An antibody Fv against a bacterial restriction endonuclease

The starting design was an antibody Fv that sat over the N-terminus of a bacterial restriction endonuclease and reached onto a nearby helix. All structures and changes in binding described here came from prediction, and none was measured.

Target: MLRIDTVLTNQELMDVFKCGNAGGMRRSKKTNSLVLIFDHTKHLYDDVWKGDTLHYTGMGAEGEQQLDFQQNKTLVESRTNGVKVHLFEVFEPKKYSYIGEVYLADEPYQEKQKDKNGLLRNVWIFPLKRK

Starting design: VH: QVQLQQSGAELARPGASVKLSCKASGYTSTSLDSNWVKQRTGQGLEWIGEIFPVIDLAYYNEKFKGKATLTADKSSSTAYMQLSSLTSEDSAVYFCTRSSLGGIASGNYFAYWGQGTLVTVSA VL: QAVVTQESALTTSPGETVTLTCRSSTGAVTSYNYANWVQEKPDHLFTGLIGGASNRVPGVPARFSGSLIGDKAALTITGAQTEDEAIYFCALLLGTDLVFGGGTKLTVL

Predicted starting complex, target first:
């Protein structure tokens, strides 16, 4: 298995996990996994580590986010659906650092953040811890 | 089911090199990483290194850096380990291992084992 | 040098529950150490049992389970059988290296 802090390119990440090439939440049915990207270089979402817990913002760039939308649903159900969740952090463009496997440690909650148009909307926040 | 077939026993002189092979069969799995393990009589097990062929990435036990070189041929599902500058301390049985189908997620490094290859280094 | 320590030998009886432990000289064993358990039977017959501390290899009997107990990884055999007599190795990821313990010889009488 990949070691913590192994750095991959986007293509290498796709080759390992058999997932898509874009987005912060990438599902792969072939590996039965969900890859999460925390990209520090883009500041598109207010993802943040609070102690040992990552507060990860769900999918949906515009308007109200839905908990049952696409990979938000995959993540909220990850306690029971058998899908393994893997976290990468990007500290420099095009360099994906492997953080390890994570799990949903608490119930998702809502908070207000601006959407891509600057309008306040509710987003879903997933509290994640390292396994 | 994954089956791992290793190359035959090696008899070599000190200072020589040998290249061991490990061919996997039986899966359409996404996990192709291989580990190599050394067992000397009465000495237990030592991890040598791991190769991740899909991205040509290898991790080595520091003790075996410069001694072992891991490579792979993705098209034939075959992993290789070359041992160089052989000494009597290199006489052992060498095993290849593979992760399970969920190995990326599970950290299951040693799910499947080959039959072992005996290397004998004699003066 | 990091050392992984296991009981050298344990004895149990058919039907009993036995627990083997695995600890690290570098600190408590956590999920980041991805404990693996491997069974060795005579003539170098190795079988993977558990990876990632608790994930059973497909086809391994359900009586084998892995867990983290206190500061250690543990392999529990619930209802031991005579064919479980073997040497059991654990391996831990410590830094970038996988490190094997010395093995536990389990006798089933």
């Amino acid at each position: 298995m990949l070691r913590i802090d192994t750095v991959l390119t986007n293509q290498e990440l796709m080759d390992v996990f058999k997932c898509g090439n874009a987005g912060g939440m990438r599902r792969s049915k072939k590996t039965n996994s969900l890859v999460l990207i925390f990209d520090h270089t883009k500041h598109l979402y207010d993802d943040v580590w609070k102690g040992d817990t990552l507060h990860y913002t769900g999918m949906g760039a515009e308007g109200e986010q839905q908990l049952d939308f696409q990979q938000n649903k995959t993540l909220v159900e990850s306690r029971t659906n058998g899908v393994k969740v893997h976290l990468f952090e990007v500290f420099e463009p095009k360099k994906y650092s492997y953080i390890g496997e994570v799990y949903l440690a608490d119930e998702p909650y809502q908070e207000k953040q601006k959407d891509k148009n600057g309008l306040l909307r509710n987003v879903w926040i997933f509290p994640l811890k390292r396994k | 089911q994954v089956q791992l077939q290793q190359s035959g026993a090696e008899l070599a002189r000190p200072g020589a090199s040998v290249k061991l092979s490990c061919k996997a069969s039986g899966y359409t799995s996404t996990s192709l990483d291989s580990n190599w393990v050394k067992q000397r009589t009465g000495q237990g097990l030592e991890w040598i290194g791991e190769i991740f062929p899909v991205i040509d990435l290898a991790y080595y036990n520091e003790k075996f850096k410069g001694k072992a070189t891991l490579t792979a041929d993705k098209s034939s599902s075959t992993a290789y380990m070359q041992l160089s500058s052989l000494t009597s301390e290199d006489s052992a049985v060498y095993f290849c291992t593979r992760s399970s189908l969920g190995g990326i997620a599970s950290g299951n490094y040693f799910a499947y084992w080959g039959q072992g290859t005996l290397v004998t280094v004699s003066a | 040098q990091a050392v992984v320590t296991q009981e050298s030998a344990l004895t149990t009886s058919p039907g009993e529950t036995v627990t083997l432990t695995c600890r690290s000289s570098t600190g408590a064993v956590t999920s980041y150490n991805y404990a693996n358990w491997v069974q060795e039977k005579p003539d170098h017959l190795f079988t993977g049992l558990i990876g990632g501390a608790s994930n059973r290899v497909p086809g391994v009997p359900a009586r084998f389970s892995g867990s983290l107990i206190g500061d250690k990884a543990a392999l529990t055999i619930t209802g031991a059988q005579t064919e479980d007599e073997a040497i059991y190795f654990c391996a831990l990821l410590l830094g970038t290296d996988l490190v094997f313990g010395g093995g536990t010889k389990l006798t089933v009488l």

Residues are numbered sequentially along each chain, and the binder's are marked VH or VL. VH E50 hydrogen-bonded to the backbone of target M1 and formed a salt bridge with target R3. VH Y59 and VL L93 lay against that arginine, VH Y59 and VL T96 hydrogen-bonded to it, and VH Y59 also bonded to target T6. VH Y109 and VH F52 covered target M1 and L2, respectively. Along the helix, VH V54, I55 and I104 together met target E12, D15, V16 and F17, while elsewhere VL Y32 rested on target R130.

1. VH S31D+A105G was predicted to be beneficial and replaced the starting design as the baseline. In CDR-H1, VH S31 had no lasting contact, whereas the aspartate formed a salt bridge with target K18. In CDR-H3, VH A105 had grazed target M1, K84, H86 and E101, and the glycine brushed only M1 and E101. The new charge pair is a plausible source of the gain, but neither mutation was tested alone.

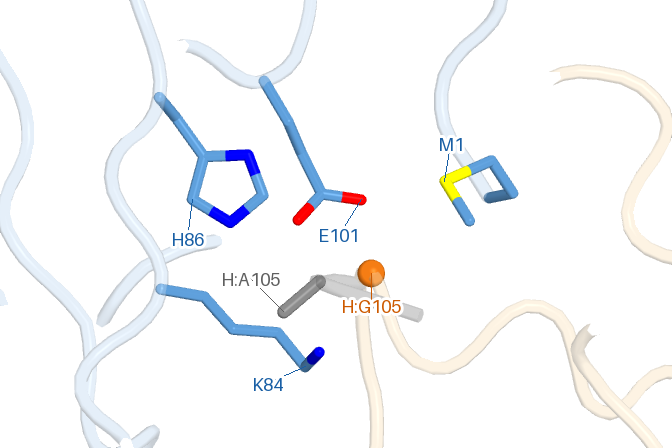
VH A105G near target M1, K84, H86 and E101, with the old side chain in gray, the new in orange and target residues in blue. Here and below, any dashes link polar atoms that lie close in one sampled model; the text goes by what most predictions agree on, which may be fewer bonds.

2. VH I55P+Y109W came out behind the baseline in the prediction and was dropped. VH I55 in CDR-H2 had lain against target E12 and V16, and VH Y109 in CDR-H3 against target M1. The mutant could not be placed reliably, so its contacts are unknown. Proline may have distorted its loop, or tryptophan may have been too bulky beside the methionine.

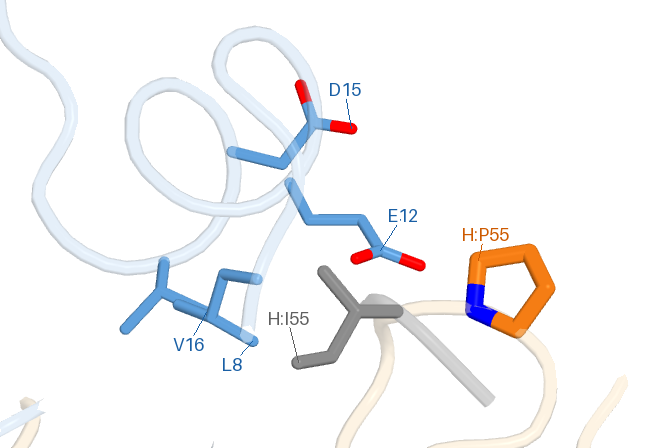
VH I55P with target L8, E12, D15 and V16.

3. With VH I55K+Y109S, predicted binding was much weaker, and the baseline stayed. No dependable structure of the complex emerged. Lysine would bring a charge beside the nonpolar target V16, and serine would remove the ring that covered target M1. Either could have cost hydrophobic packing.

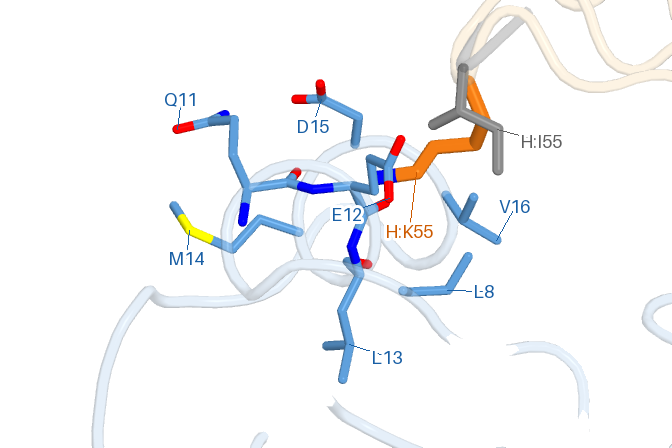
VH I55K, overlaid on the earlier design's pose, with target L8 and Q11 through V16.

4. VH E50Y + VL L98Q was predicted to be strongly deleterious and was discarded. VH E50 in CDR-H2 had held both the target M1 backbone and the charge of target R3, while VL L98 in CDR-L3 only skimmed that arginine. How the mutant would sit was uncertain. Tyrosine cannot supply the salt bridge, which suggests a cause, although the glutamine may have contributed.

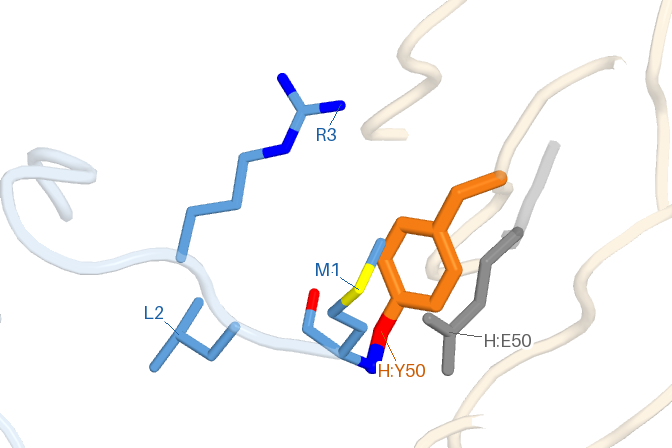
VH E50Y with target M1, L2 and R3.

5. VH I55V made the design less likely to bind, by the model, and was not kept. Valine still touched target E12 and V16, despite being one carbon smaller. Elsewhere, VH Y59 lost its packing with target L2, VL T96 its packing with target R3, and VL Y34 its hydrogen bond to target E101. The longer isoleucine may help seat the whole Fv.

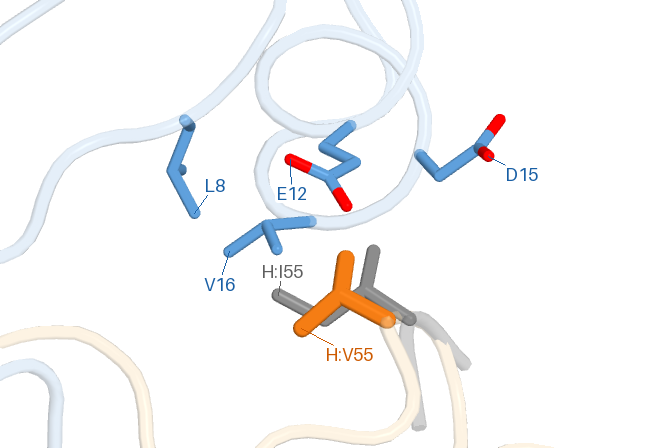
VH I55V with target L8, E12, D15 and V16.

6. VL Y32R came out ahead in the prediction and became the baseline. In the previous baseline, this CDR-L1 tyrosine lay against target K131 and hydrogen-bonded to its backbone. Arginine did the same, so the local contacts do not explain the gain. A hydrogen bond also appeared between VH D33 and the target M1 backbone, perhaps reflecting a small shift in seating.

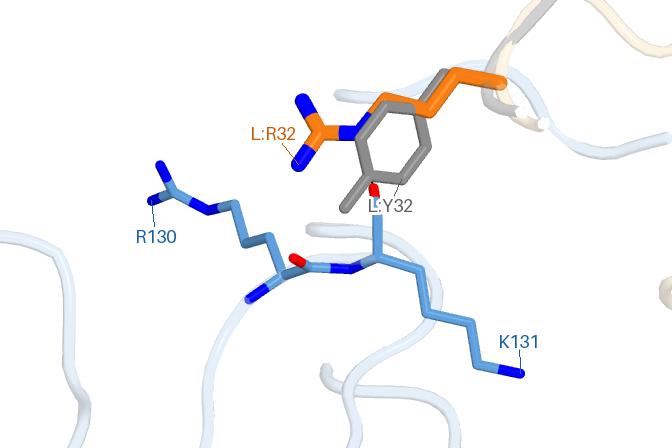
VL Y32R with target R130 and K131.

7. VH D33W + VL T96Q was predicted to be neutral, and the baseline stood. In CDR-H1, tryptophan traded the aspartate's hydrogen bond to target M1 for packing against target M1 and L2. In CDR-L3, glutamine kept the backbone bond to target R3, leaned on that residue and bonded to the target I4 backbone. VH F52 left target M1 and L2 for V16, VH L57 met target T6, and VH Y59 lost target L2. Gains and losses may have cancelled.

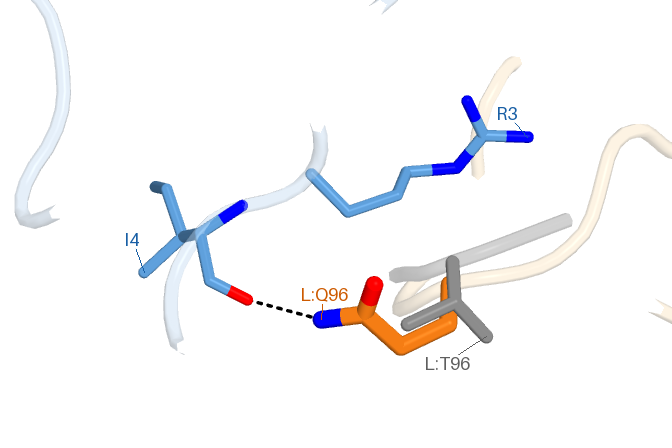
VL T96Q with target R3 and I4.

8. Predicted binding was stronger with VH Y109F, which was carried forward. The ring covered target M1 with or without its hydroxyl. VH I104 gained contact with target T31, while VH Y59 lost contact with target L2. A less polar ring of similar size probably suits the methionine, a reading compatible with the earlier tryptophan and serine designs, although both carried another mutation.

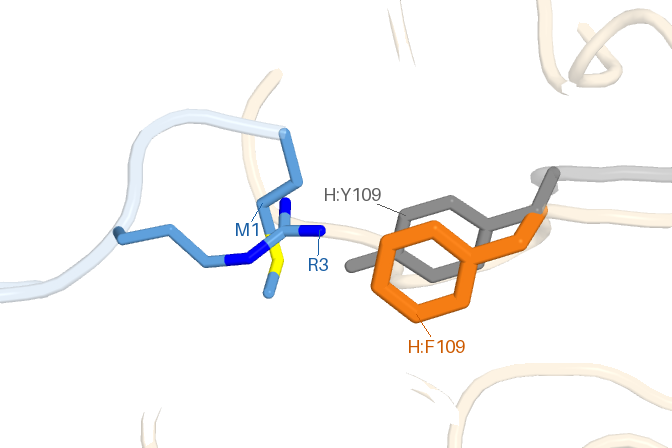
VH Y109F with target M1 and R3.

9. VH D33S+I104L was predicted to be deleterious and was set aside. Serine gave up the aspartate's hydrogen bond to the target M1 backbone and hardly reached that residue. In CDR-H3, leucine kept the isoleucine's contacts with target F17 and T31 but exchanged target H86 for V16. The lost bond, the altered branching or both could be responsible.

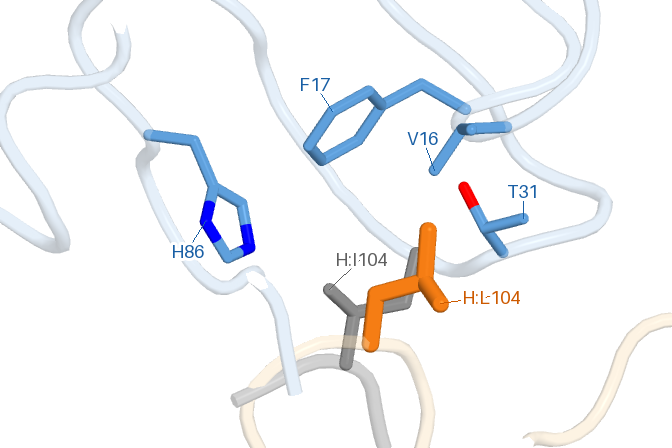
VH I104L with target V16, F17, T31 and H86.

10. VH F52I was more likely to bind, by the model, and became the baseline. At this CDR-H2 position, phenylalanine and isoleucine both sat against target M1 and L2, so the contacts offer no clear reason. A compact, branched side chain may simply fit these aliphatic residues better than a flat ring.

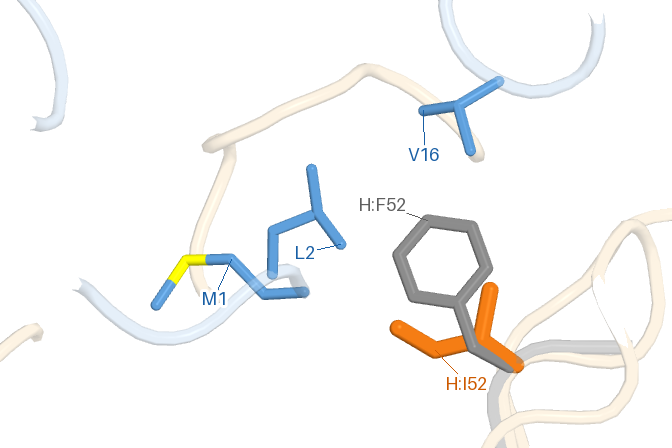
VH F52I with target M1, L2 and V16.

11. VH Y59P + VL Y34F fell far behind in the prediction and was dropped. VH Y59 in CDR-H2 had lain along target R3 and hydrogen-bonded to its backbone and to target T6, while VL Y34 in CDR-L1 touched target M1. The model found no trustworthy placement for the mutant. Proline removes the aromatic ring and hydroxyl and constrains the backbone, making it the likelier culprit, but the two mutations were not separated.

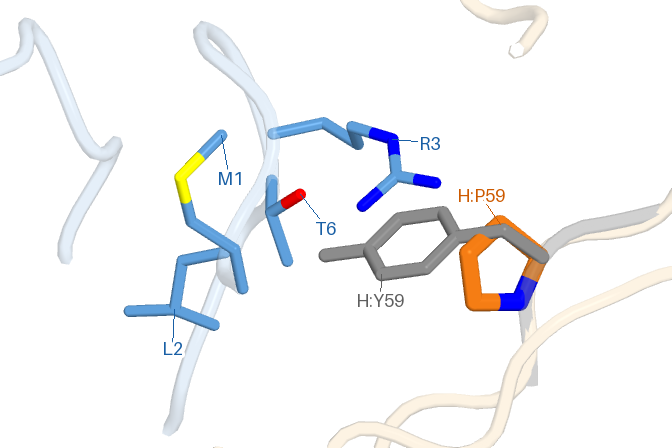
VH Y59P, overlaid on the earlier design's pose, with target M1, L2, R3 and T6.

12. VH N108F left predicted binding about the same and was not adopted. Neither side chain made a persistent target contact from this CDR-H3 position, so the added ring apparently had nothing to engage. VH I104 lost contact with target H86 at no evident cost.

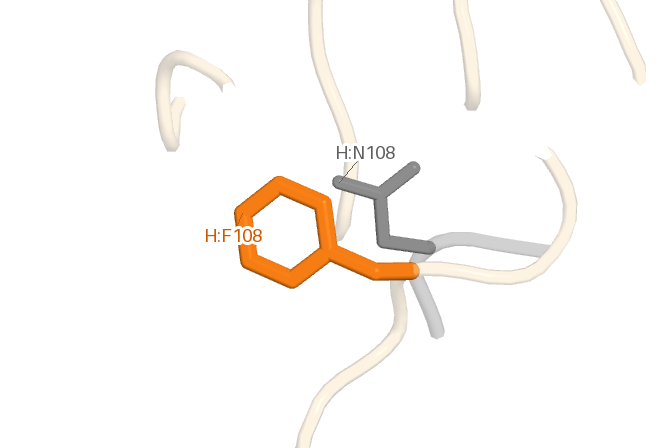
VH N108F, with no target residue near enough to be drawn.

13. VH L57A gave much weaker predicted binding, so the leucine stayed. This CDR-H2 residue had only grazed target L2 and T6, and alanine made no stable contact. Its neighbours lost more: VH I52 came off target L2, VH I55 came off target V16, and VH Y59 lost its bond to the target R3 backbone. VL Y34 did gain a hydrogen bond to target E101. The leucine probably braces CDR-H2, which would explain an effect so much larger than its own contacts suggest.

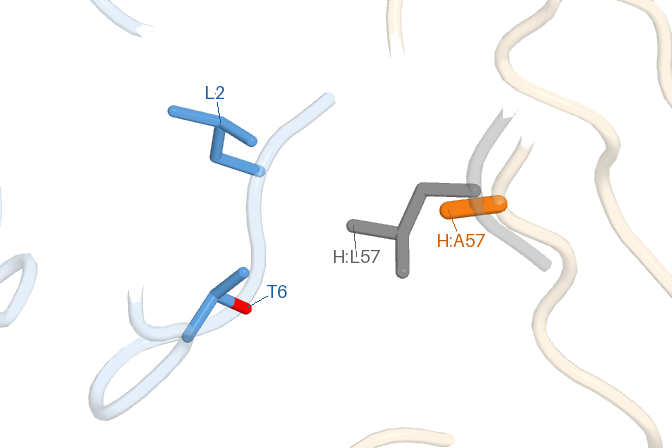
VH L57A with target L2 and T6.

14. VH S106D + VL T96S came out level with the baseline in the prediction and was not kept. VH position 106 in CDR-H3 had no consistent target contact as either residue. At VL 96, serine preserved both the packing and the backbone hydrogen bond with target R3. A bond made through the main chain may explain why serine and glutamine both appeared tolerated there. VH I104 again lost target H86.

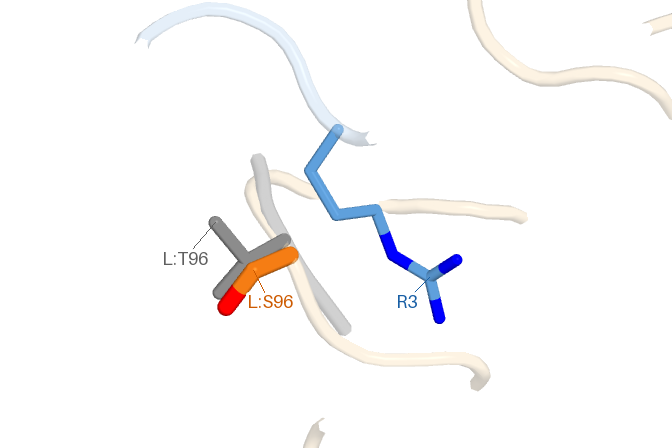
VL T96S with target R3.

15. VH I104V was predicted to be neutral, leaving the baseline unchanged. Isoleucine had reached target V16, F17, T31 and H86, whereas the shorter valine kept only F17 and T31. The extra reach therefore seemed to add little.

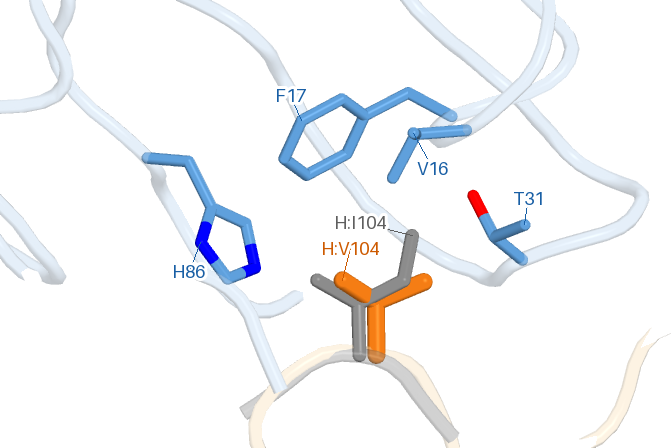
VH I104V with target V16, F17, T31 and H86.

The best design overall was design 10, which carried VH S31D+F52I+A105G+Y109F and VL Y32R. Its predicted binding was far stronger than that of the starting design, and its interface was modelled with confidence.

Final design: VH: QVQLQQSGAELARPGASVKLSCKASGYTSTDLDSNWVKQRTGQGLEWIGEIIPVIDLAYYNEKFKGKATLTADKSSSTAYMQLSSLTSEDSAVYFCTRSSLGGIGSGNFFAYWGQGTLVTVSA VL: QAVVTQESALTTSPGETVTLTCRSSTGAVTSRNYANWVQEKPDHLFTGLIGGASNRVPGVPARFSGSLIGDKAALTITGAQTEDEAIYFCALLLGTDLVFGGGTKLTVL

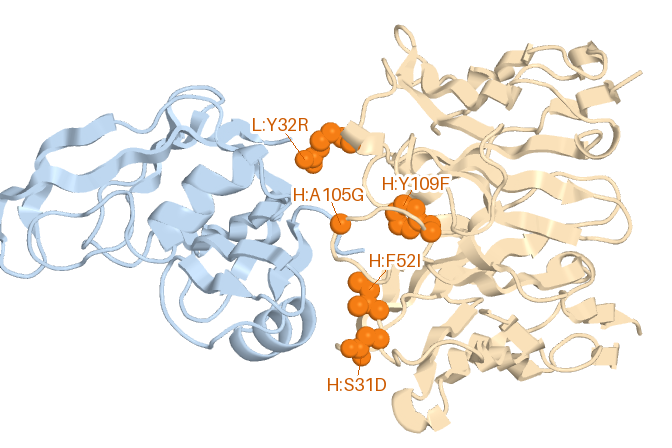
The whole final complex, with the target in pale blue, the binder in pale orange and side chains that differ from the start as orange spheres.

Against this target, the predictions favor a binder that encloses target M1, L2 and R3 while holding the nearby helix. They favor acidic residues at VH 50 for target R3 and, less certainly, at VH 31 for target K18 and VH 33 for the M1 backbone. Around the nonpolar target M1 and L2, they prefer isoleucine at VH 52 and phenylalanine at VH 109. They also support keeping VH Y59 along target R3, VH I55 on the helix and VH L57 as a likely brace, with arginine at VL 32 beside target K131.

VL 96, VH 106 and VH 108 appeared tolerant of the substitutions tried, and VH 104 accepted valine. The predictions argue against shortening VH I55 or L57. On the evidence of paired mutations only, they also discourage proline at VH 55 or 59, lysine at VH 55, tyrosine at VH 50, and serine or tryptophan at VH 109.